# Design review: a nanobody against the Pyruvatibacter mobilis hemin receptor

A phenylalanine lying near two helical glycines is the landmark of this site on the hemin receptor of Pyruvatibacter mobilis. The binder is a 112-residue nanobody, numbered sequentially rather than by an antibody scheme. All structures and binding outcomes here are computed predictions, not measurements.

Target sequence: MTPEQVDVVRSSFEVVADRADDAARHFYKKLFSIAPEVRPMFTSDMKAQGRMFVSMLSNVVDRLDRPEEIAPLLEGLAIRHRDYGVRPEHYGPVGAALLYAIAYVHQDEFNREIRGAWVEAFSLLANGMIESAENQVFSSTAAE

Starting nanobody: EVQLVESGGGLVQAGGSLRLSCVASGISYNITFMAWYRQPPGNERDWVATIISGRILYADSVKGRFTVSRDNAKNTLYLQMNSLEPEDTATYYCWDQLYDIWGQGTLVTVSS

Backbone model:
């Protein structure tokens, strides 16, 4: 990501954070619409889930220019998602749901620049989570 | 303005091969989040494979038989389908996940 794209994502996230409940609700609504099979994986209160989603996104956005600090965060996420039964086919729907939620809370202010910056940010996140999941598959089978 | 066009579908005998293409137009794609999906006749759309930042993930049903590749100079995503089976019969679509754009689809028919 360029420094300009990092700034765009951070400014965009201020809008998301100001409308955190709406952003989270629309994220999960879209996700469950695209991939209904993931709904049983969510057993806690959806309002609490929404707060965790926005909090996690905040932590990632804050560290976009420090990738060495993101890697441990993504490893923890990948472990929890594997434990919930998340499969490779879910990475696409998650990205689509994220962009949908961001577009929703921005309304008419959502544009190609904001979309492009978030696409780059999601690229970093998804690649890190996929790497972590691949490493863990070999580790979990090596327990002799 | 961004458009995806699939091609390469057709009729093939079981055990055969086909190569599908998805050509992206309207923007330059150095980084993509694209997927192949398929919709068998009378059924829902199923995930086939995803490319994310140069990593490739496959559905268990196609792993080892299908291969995704990309030619960035041509803005083209490929799906090489080998050892085709009648259950692979479907309309195949490419999807740009983050721009939320689908192609029109290309029909693949595998005869027994």
């Amino acid at each position: 990501m360029t420094p300009e794209q990092v700034d765009v994502v951070r400014s965009s996230f201020e809008v998301v954070a100001d409308r955190a409940d709406d952003a989270a609700r629309h994220f999960y609504k879209k996700l469950f619409s695209i991939a209904p099979e993931v709904r049983p994986m969510f057993t806690s209160d959806m309002k609490a889930q929404g707060r965790m989603f926005v909090s996690m996104l905040s932590n990632v956005v804050d560290r976009l220019d420090r990738p060495e600090e993101i890697a441990p965060l993504l490893e923890g996420l990948a472990i929890r998602h594997r434990d919930y039964g998340v499969r490779p086919e879910h990475y696409g729907p998650v990205g689509a749901a994220l962009l949908y939620a961001i577009a929703y809370v921005h309304q008419d202010e959502f544009n190609r620049e904001i979309r492009g910056a978030w696409v780059e940010a999601f690229s970093l996140l998804a690649n890190g989570m996929i790497e972590s999941a691949e490493n863990q598959v070999f580790s979990s089978t090596a327990a002799e | 303005e961004v458009q995806l066009v699939e091609s390469g579908g057709g009729l093939v005998q079981a055990g055969g091969s086909l190569r599908l293409s998805c050509v992206a137009s309207g923007i330059s794609y150095n980084i993509t989040f694209m997927a192949w999906y398929r919709q068998p006749p009378g059924n829902e759309r199923d995930w086939v494979a995803t490319i994310i930042s140069g990593r490739i993930l496959y559905a268990d049903s196609v792993k080892g038989r299908f291969t995704v590749s990309r030619d960035n100079a041509k803005n083209t995503l490929y799906l090489q389908m080998n050892s085709l089976e009648p259950e692979d019969t479907a309309t195949y679509y490419c999807w740009d996940q983050l721009y939320d754009i689908w192609g029109q689809g290309t029909l693949v028919t595998v005869s027994s």

That landmark, target Phe122, initially meets binder Phe33 in CDR1 and Leu98 in CDR3. CDR3 also lies against target Gly92, Gly95 and Ala96, while CDR2 covers target Ile130 and reaches Glu131 and Glu134. Each mutant is built from, and compared with, the best design so far, called the working design.

## CDR2 and the tip of CDR3

Under Arg55Lys and Leu57Phe in CDR2 and Gln97Asn in CDR3, predicted affinity drops sharply. Originally, Arg55 forms salt bridges with target Glu131 and Glu134, Leu57 rests on target Pro88 and Ile130, and Gln97 hydrogen-bonds to the backbone of target Gly92. Shorter side chains at 55 and 97 may not reach these partners, but the mutant cannot be placed reliably, so the cause is uncertain.

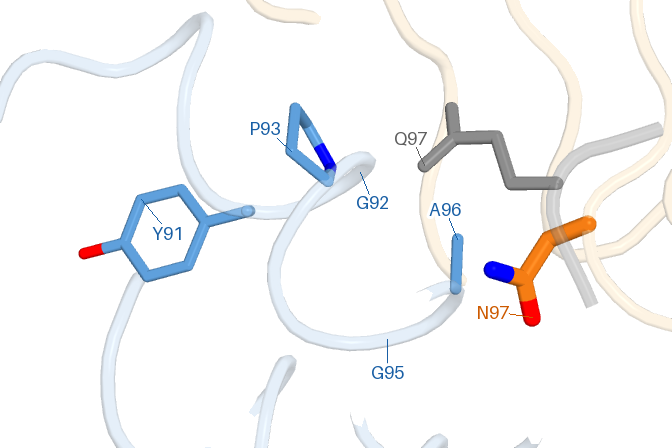
Gln97Asn overlaid on the earlier pose near target Gly92 and Gly95, with the old side chain gray, the new one orange and target residues blue. Dashes in these pictures mark polar contacts in a single prediction; only those that persist from model to model count as bonds in the text.

According to the structural model, Ile31Tyr in CDR1, Leu57Ile and Leu98Asn leave binding about the same. Position 31 has no lasting contact either way, and Ile57 keeps leucine's partners. Asn98 gives up target Gly95, Leu99 and Phe122 but retains Val119 and the backbone hydrogen bond to Arg115. New packing by binder Gln97 against target Gly95 and Ala96 may compensate. The starting design stays.

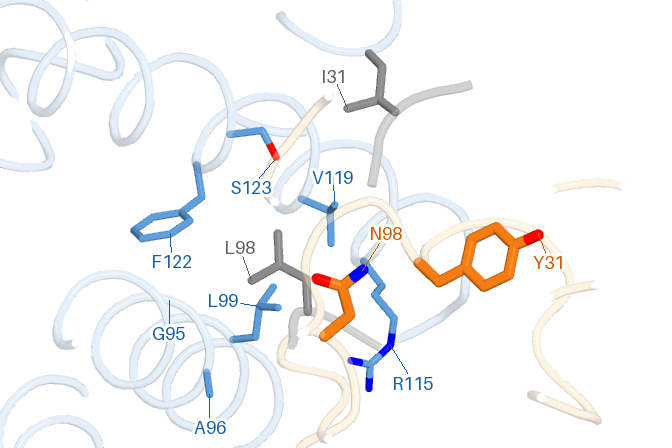
Leu98Asn and Ile31Tyr, with target Leu99, Arg115, Val119 and Phe122.

Under Ser53Lys in CDR2 and Gln97Phe, the interface is predicted to become much stronger. Ser53 only grazes the target, whereas Lys53 forms a salt bridge with target Glu120 and lies against Ser123. Phe97 sacrifices the hydrogen bond to target Gly92 but spans Gly92 and Phe122. Glycine leaves a helix backbone exposed, which plausibly suits a flat ring. Either edit could drive the gain, and both enter the working design.

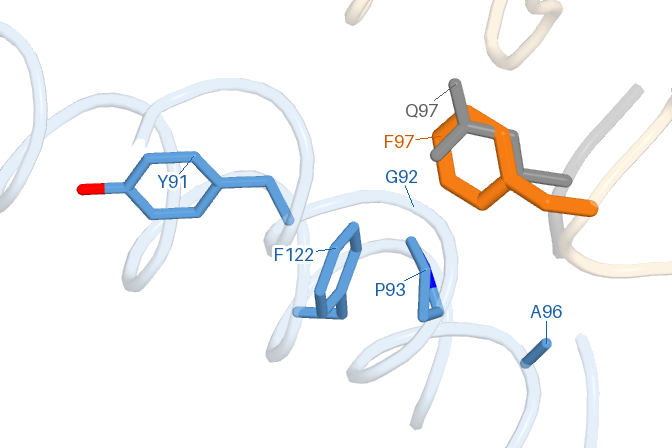
Gln97Phe among target Tyr91, Gly92 and Phe122.

## The surface around target Phe122

Given Phe33Met, Ile52Tyr in CDR2 and Asp100Asn in CDR3, the mutant is expected to fall far short of the working design. Before these edits, Phe33 covers target Val119, Phe122 and Ser123, Ile52 sits against target Tyr91 and Ala126, and Asp100 pairs with target Lys30. Tyrosine may be too bulky at 52, and asparagine cannot form a salt bridge, but no dependable pose is available to check either idea.

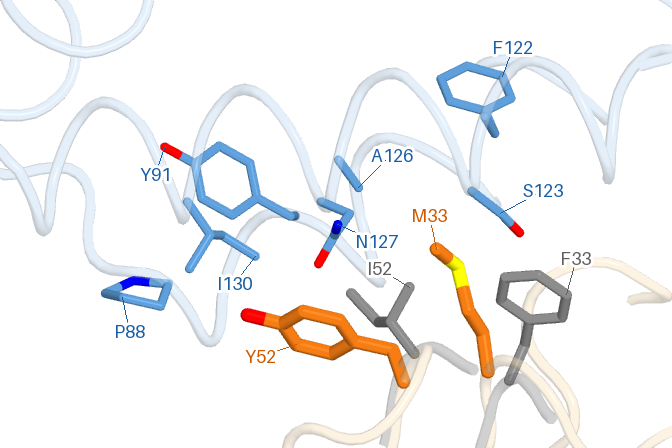
Ile52Tyr and Phe33Met, with target Tyr91, Phe122 and Ala126.

For Ser28Asn and Phe33Tyr in CDR1 with Trp95Leu in CDR3, the predicted binding outlook is strongly negative. Position 28 stays peripheral. Tyr33 leaves phenylalanine's partners for target Gly92 and Gly95 and hydrogen-bonds to the Tyr91 backbone. Binder Trp95 spreads across target Ile34, Gly92, Pro93 and Ala96, where Leu95 holds no steady contact. Losing the broad indole ring probably costs more than the new hydrogen bond repays.

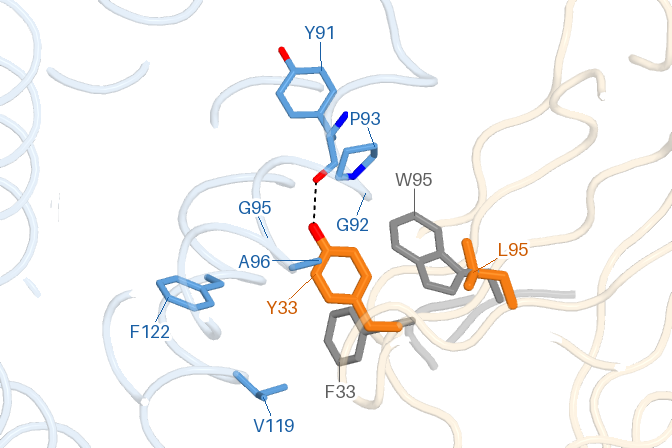
Phe33Tyr and Trp95Leu beside target Tyr91, Gly92, Pro93 and Ala96.

## CDR2 and the target's acidic edge

With Phe33Leu, Arg55Gln and Asp100His in place, modelled binding is weaker than for the working design. Leu33 still meets target Val119 and Phe122. Gln55 lies against target Asn127 and Ile130 without arginine's salt bridge to Glu134, and His100 touches target Lys30 and Ala96 without aspartate's charge pairing. Simple contact seems a poor substitute for complementary charge at these edges.

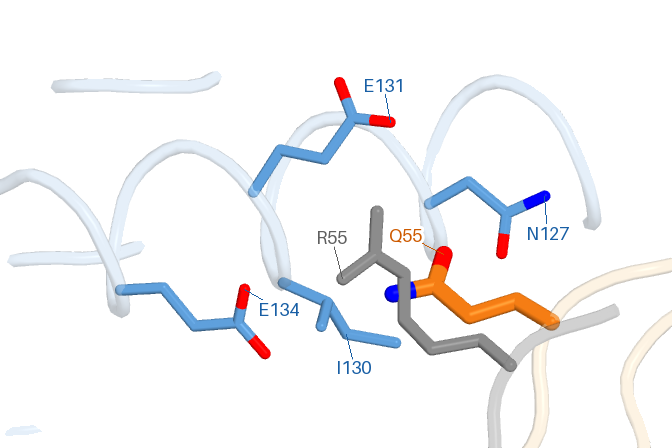
Arg55Gln near target Asn127, Ile130, Glu131 and Glu134.

Under Ile52Leu with the CDR3 edits Phe97Tyr and Tyr99Phe, computed affinity goes down steeply. Leu52 trades target Tyr91 and Ala126 for Ser123, and Tyr97 moves off target Phe122 toward Pro93 and Ala96. Phe99 still leans on target Arg115. The shifts at 52 and 97 are the likelier causes, suggesting that even altered branching or an added hydroxyl can disturb the fit.

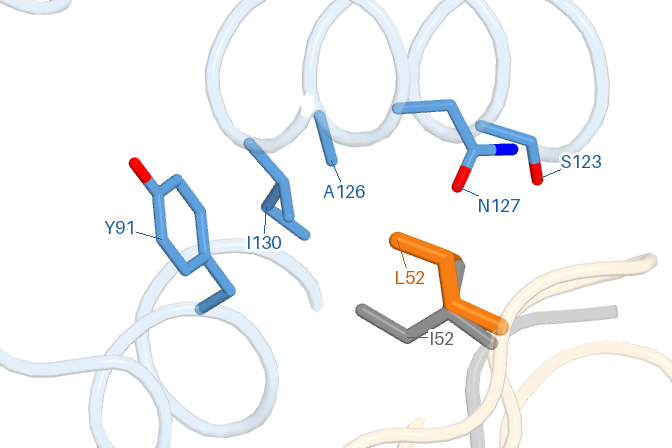
Ile52Leu among target Tyr91, Ser123 and Ala126.

The model indicates that Ser28Val, Arg55Thr and Leu57Ile decrease binding. Val28 makes no persistent contact. Short, neutral Thr55 loses target Glu131 and Glu134 and only brushes Asn127 and Ile130, while Ile57 keeps target Pro88 and Ile130 but loses Tyr91. Since Leu57Ile also appears in the earlier neutral mutant, the missing arginine is the stronger suspect.

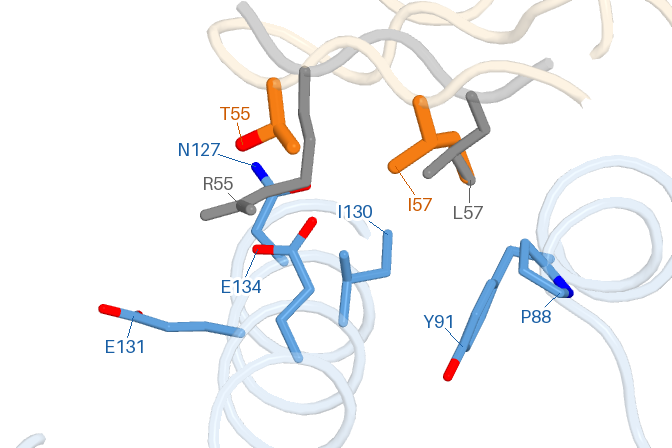
Leu57Ile and Arg55Thr, with target Pro88, Tyr91, Ile130 and Glu134.

## CDR3 against the target helices

Under Phe97Ser, Leu98Thr and Tyr99Trp, the interface is expected to become weaker. Ser97 hydrogen-bonds to the target backbone at Gly92 and Ala96, Thr98 retains target Leu99 and Val119, and Trp99 takes tyrosine's place against target Arg115. Neither 97 nor 98 now reaches target Phe122, and the added polar bonds apparently do not replace that nonpolar packing.

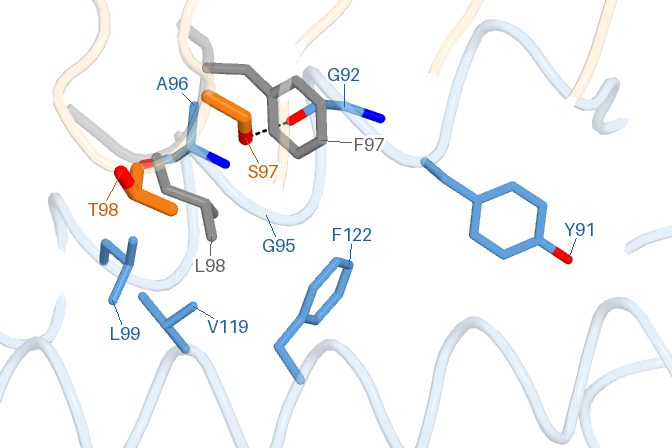
Leu98Thr and Phe97Ser near target Gly92, Ala96, Val119 and Phe122.

Given Phe33Ile, Leu98Gly and Asp100Thr, the mutant is predicted to fall short of the working design. Ile33 keeps only target Phe122. Gly98 preserves the backbone hydrogen bond to target Arg115, which needs no side chain, but vacates the patch formed by target Gly95, Leu99, Val119 and Phe122. Thr100 loses the salt bridge to target Lys30. Reduced packing and lost charge may both contribute.

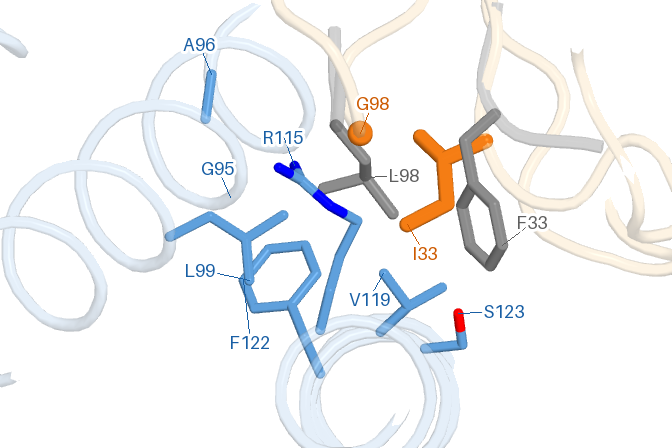
Leu98Gly and Phe33Ile, with target Gly95, Leu99, Val119 and Phe122.

For Arg55Tyr, Phe97Gln and Leu98Ile, the computed binding outlook is strongly negative. Tyr55 hydrogen-bonds to target Glu131 but gives up the salt bridge to Glu134. Gln97 touches only target Gly92, and Ile98 only target Arg115 and Val119. CDR3 again withdraws from target Phe122, perhaps partly because isoleucine branches close to the backbone and fills the space differently from leucine.

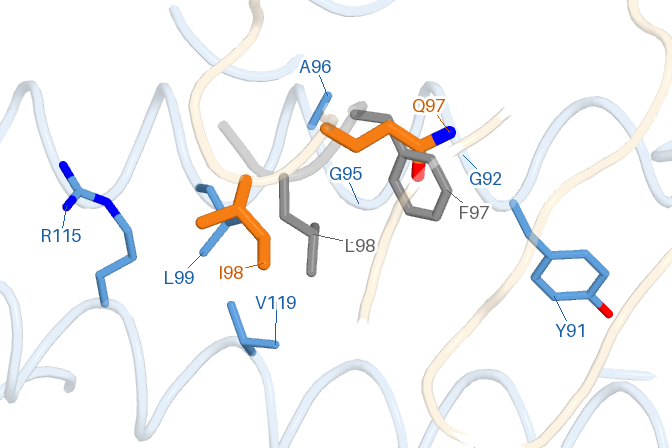
Leu98Ile and Phe97Gln beside target Gly92, Arg115 and Val119.

## The rim at target Lys30, Arg115 and Glu120

With Tyr99Val and Asp100Lys in place, predicted binding is much weaker than for the working design. Val99 loses tyrosine's contact with target Arg115. Lys100 puts a positive charge beside target Lys30, where aspartate supplies a salt bridge. Turning attraction into repulsion is a likely explanation, although the two edits are not separated.

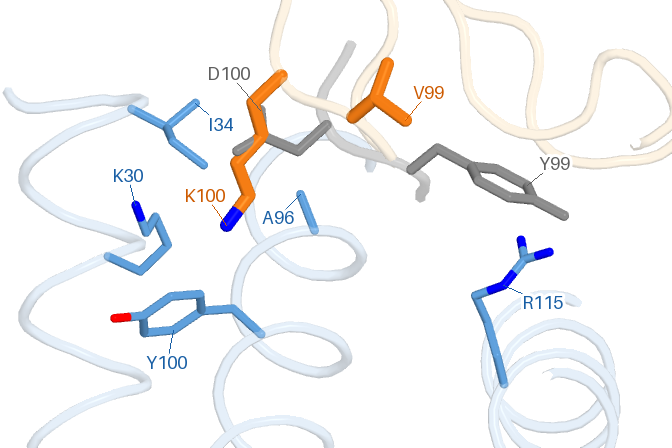
Asp100Lys and Tyr99Val, with target Lys30, Ile34 and Arg115.

Under Lys53Leu, Leu98Met and Tyr99Arg, modelled affinity goes up. Leu53 stays against target Ser123 but loses the Glu120 salt bridge, and Arg99 only skims target Arg115. Met98 keeps all of leucine's partners, including target Gly95, Leu99, Val119 and Phe122. Flexible methionine may fit that patch more closely, but the contacts do not explain the gain. All three edits join the working design.

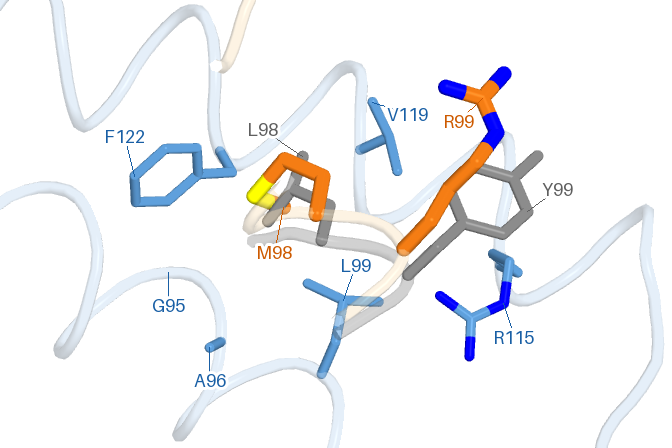
Leu98Met and Tyr99Arg near target Leu99, Arg115, Val119 and Phe122.

According to the structural model, Phe33Asn with the CDR2 edits Leu53Lys and Gly54Glu increases binding. Asn33 exchanges packing against target Phe122 for a hydrogen bond to Ser123. Lys53 restores the salt bridge to target Glu120, while Glu54 adds only a glancing contact with target Asn127. Binder Ile52 also gains packing against target Ser123 and Asn127 and a backbone hydrogen bond to the latter. Better polar pairing and closer seating of CDR2 may share the credit. All three edits are carried forward.

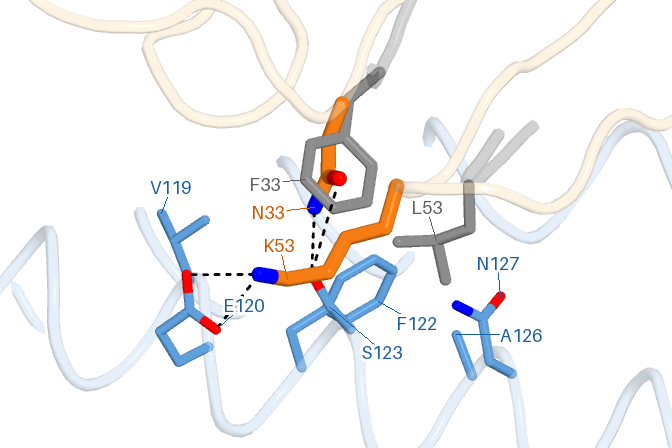
Leu53Lys and Phe33Asn, with target Glu120, Phe122 and Ser123.

## The patch between target Gly92 and Phe122

Under Thr32Asn in CDR1, Phe97Arg and Met98Ile, the interface is predicted to become far weaker. Thr32 is marginal in the working design, but Phe97 and Met98 both meet target Phe122. Burying arginine's charge on this uncharged surface could be costly, and isoleucine may again fit poorly at 98. The mutant has no trustworthy pose, so its contacts are unknown.

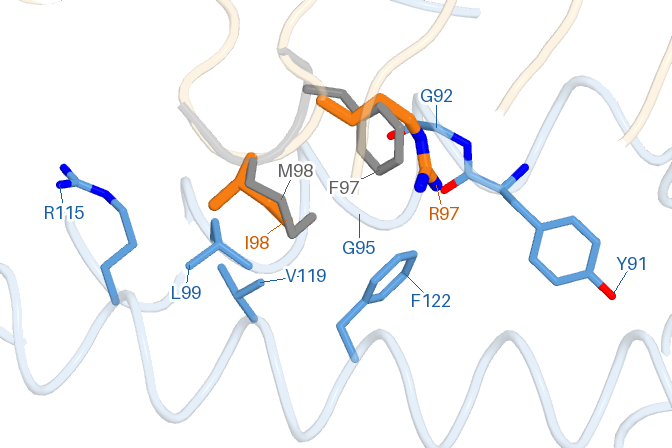
Phe97Arg and Met98Ile overlaid on the earlier pose, with target Gly92, Leu99 and Phe122.

Given Ile52Val and Phe97Asp, the mutant is expected to trail the working design by a wide margin. Ile52 now touches target Tyr91, Phe122, Ser123, Ala126 and Asn127, and valine offers less surface to them. Aspartate replaces the ring over target Gly92 and Phe122 with a charge that prefers water. Both explanations are tentative, because the binding arrangement is again unresolved.

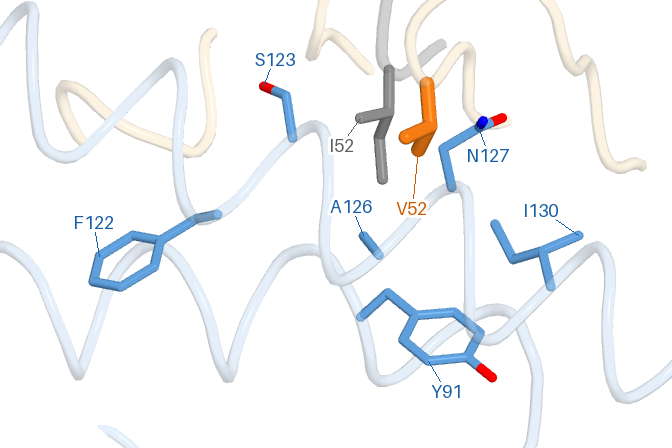
Ile52Val near target Tyr91, Phe122, Ala126 and Asn127.

For Ile27Thr in CDR1, Phe97Glu and Asp100Asn, the predicted binding outlook is strongly negative. Position 27 has no stable contact before or after. Glu97 keeps target Gly92 but loses Phe122, and Asn100 merely grazes target Lys30 and Ile34. Losing both the central ring and a flanking salt bridge probably accounts for the decline.

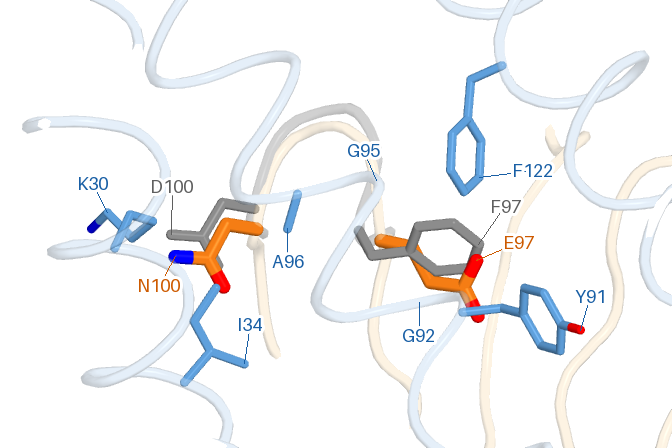
Phe97Glu and Asp100Asn, with target Lys30, Gly92 and Phe122.

## The whole interface

The best design overall carries Phe33Asn, Ser53Lys, Gly54Glu, Gln97Phe, Leu98Met and Tyr99Arg. It is predicted to bind far better than the starting nanobody, with a confidently modelled interface.

Final nanobody: EVQLVESGGGLVQAGGSLRLSCVASGISYNITNMAWYRQPPGNERDWVATIIKERILYADSVKGRFTVSRDNAKNTLYLQMNSLEPEDTATYYCWDFMRDIWGQGTLVTVSS

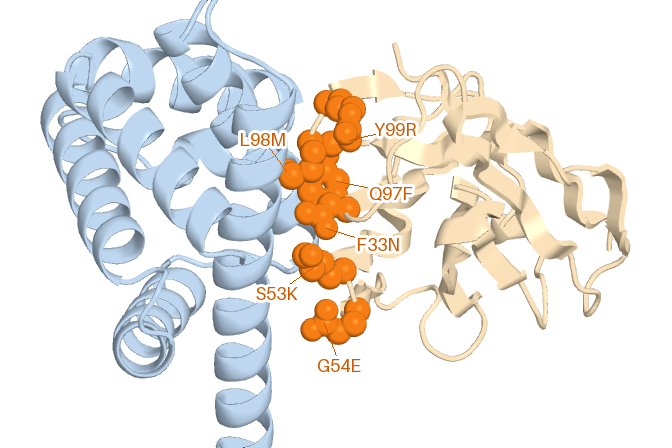
The final complex, with the target pale blue, the binder pale orange and side chains that differ from the start shown as orange spheres.

The predictions favor a nonpolar center flanked by matching charges, although no mutant tests an edit alone. At the center, they favor binder Trp95 across target Ile34 and the Gly92 helix, Phe97 spanning target Gly92 and Phe122, methionine or leucine at 98 against target Leu99 and Val119, and Ile52 by target Tyr91 and Ala126. Binder Leu57 and framework Trp47 extend the packing to target Pro88.

At the edges, the favored pairs are binder Arg55 with target Glu131 and Glu134, and binder Asp100 with target Lys30. Binder Lys53 suits target Glu120, though one improved mutant does without it. Asn33 offers a polar partner for target Ser123. Binder Glu54 and Arg99 have no clear benefit of their own, and Arg99 sits near the like charge of target Arg115.

The predictions argue against shrinking binder Trp95, reshaping Ile52, placing polar or charged residues at 97, using glycine or a β-branched residue at 98, replacing Arg55, and removing or reversing the negative charge that faces target Lys30.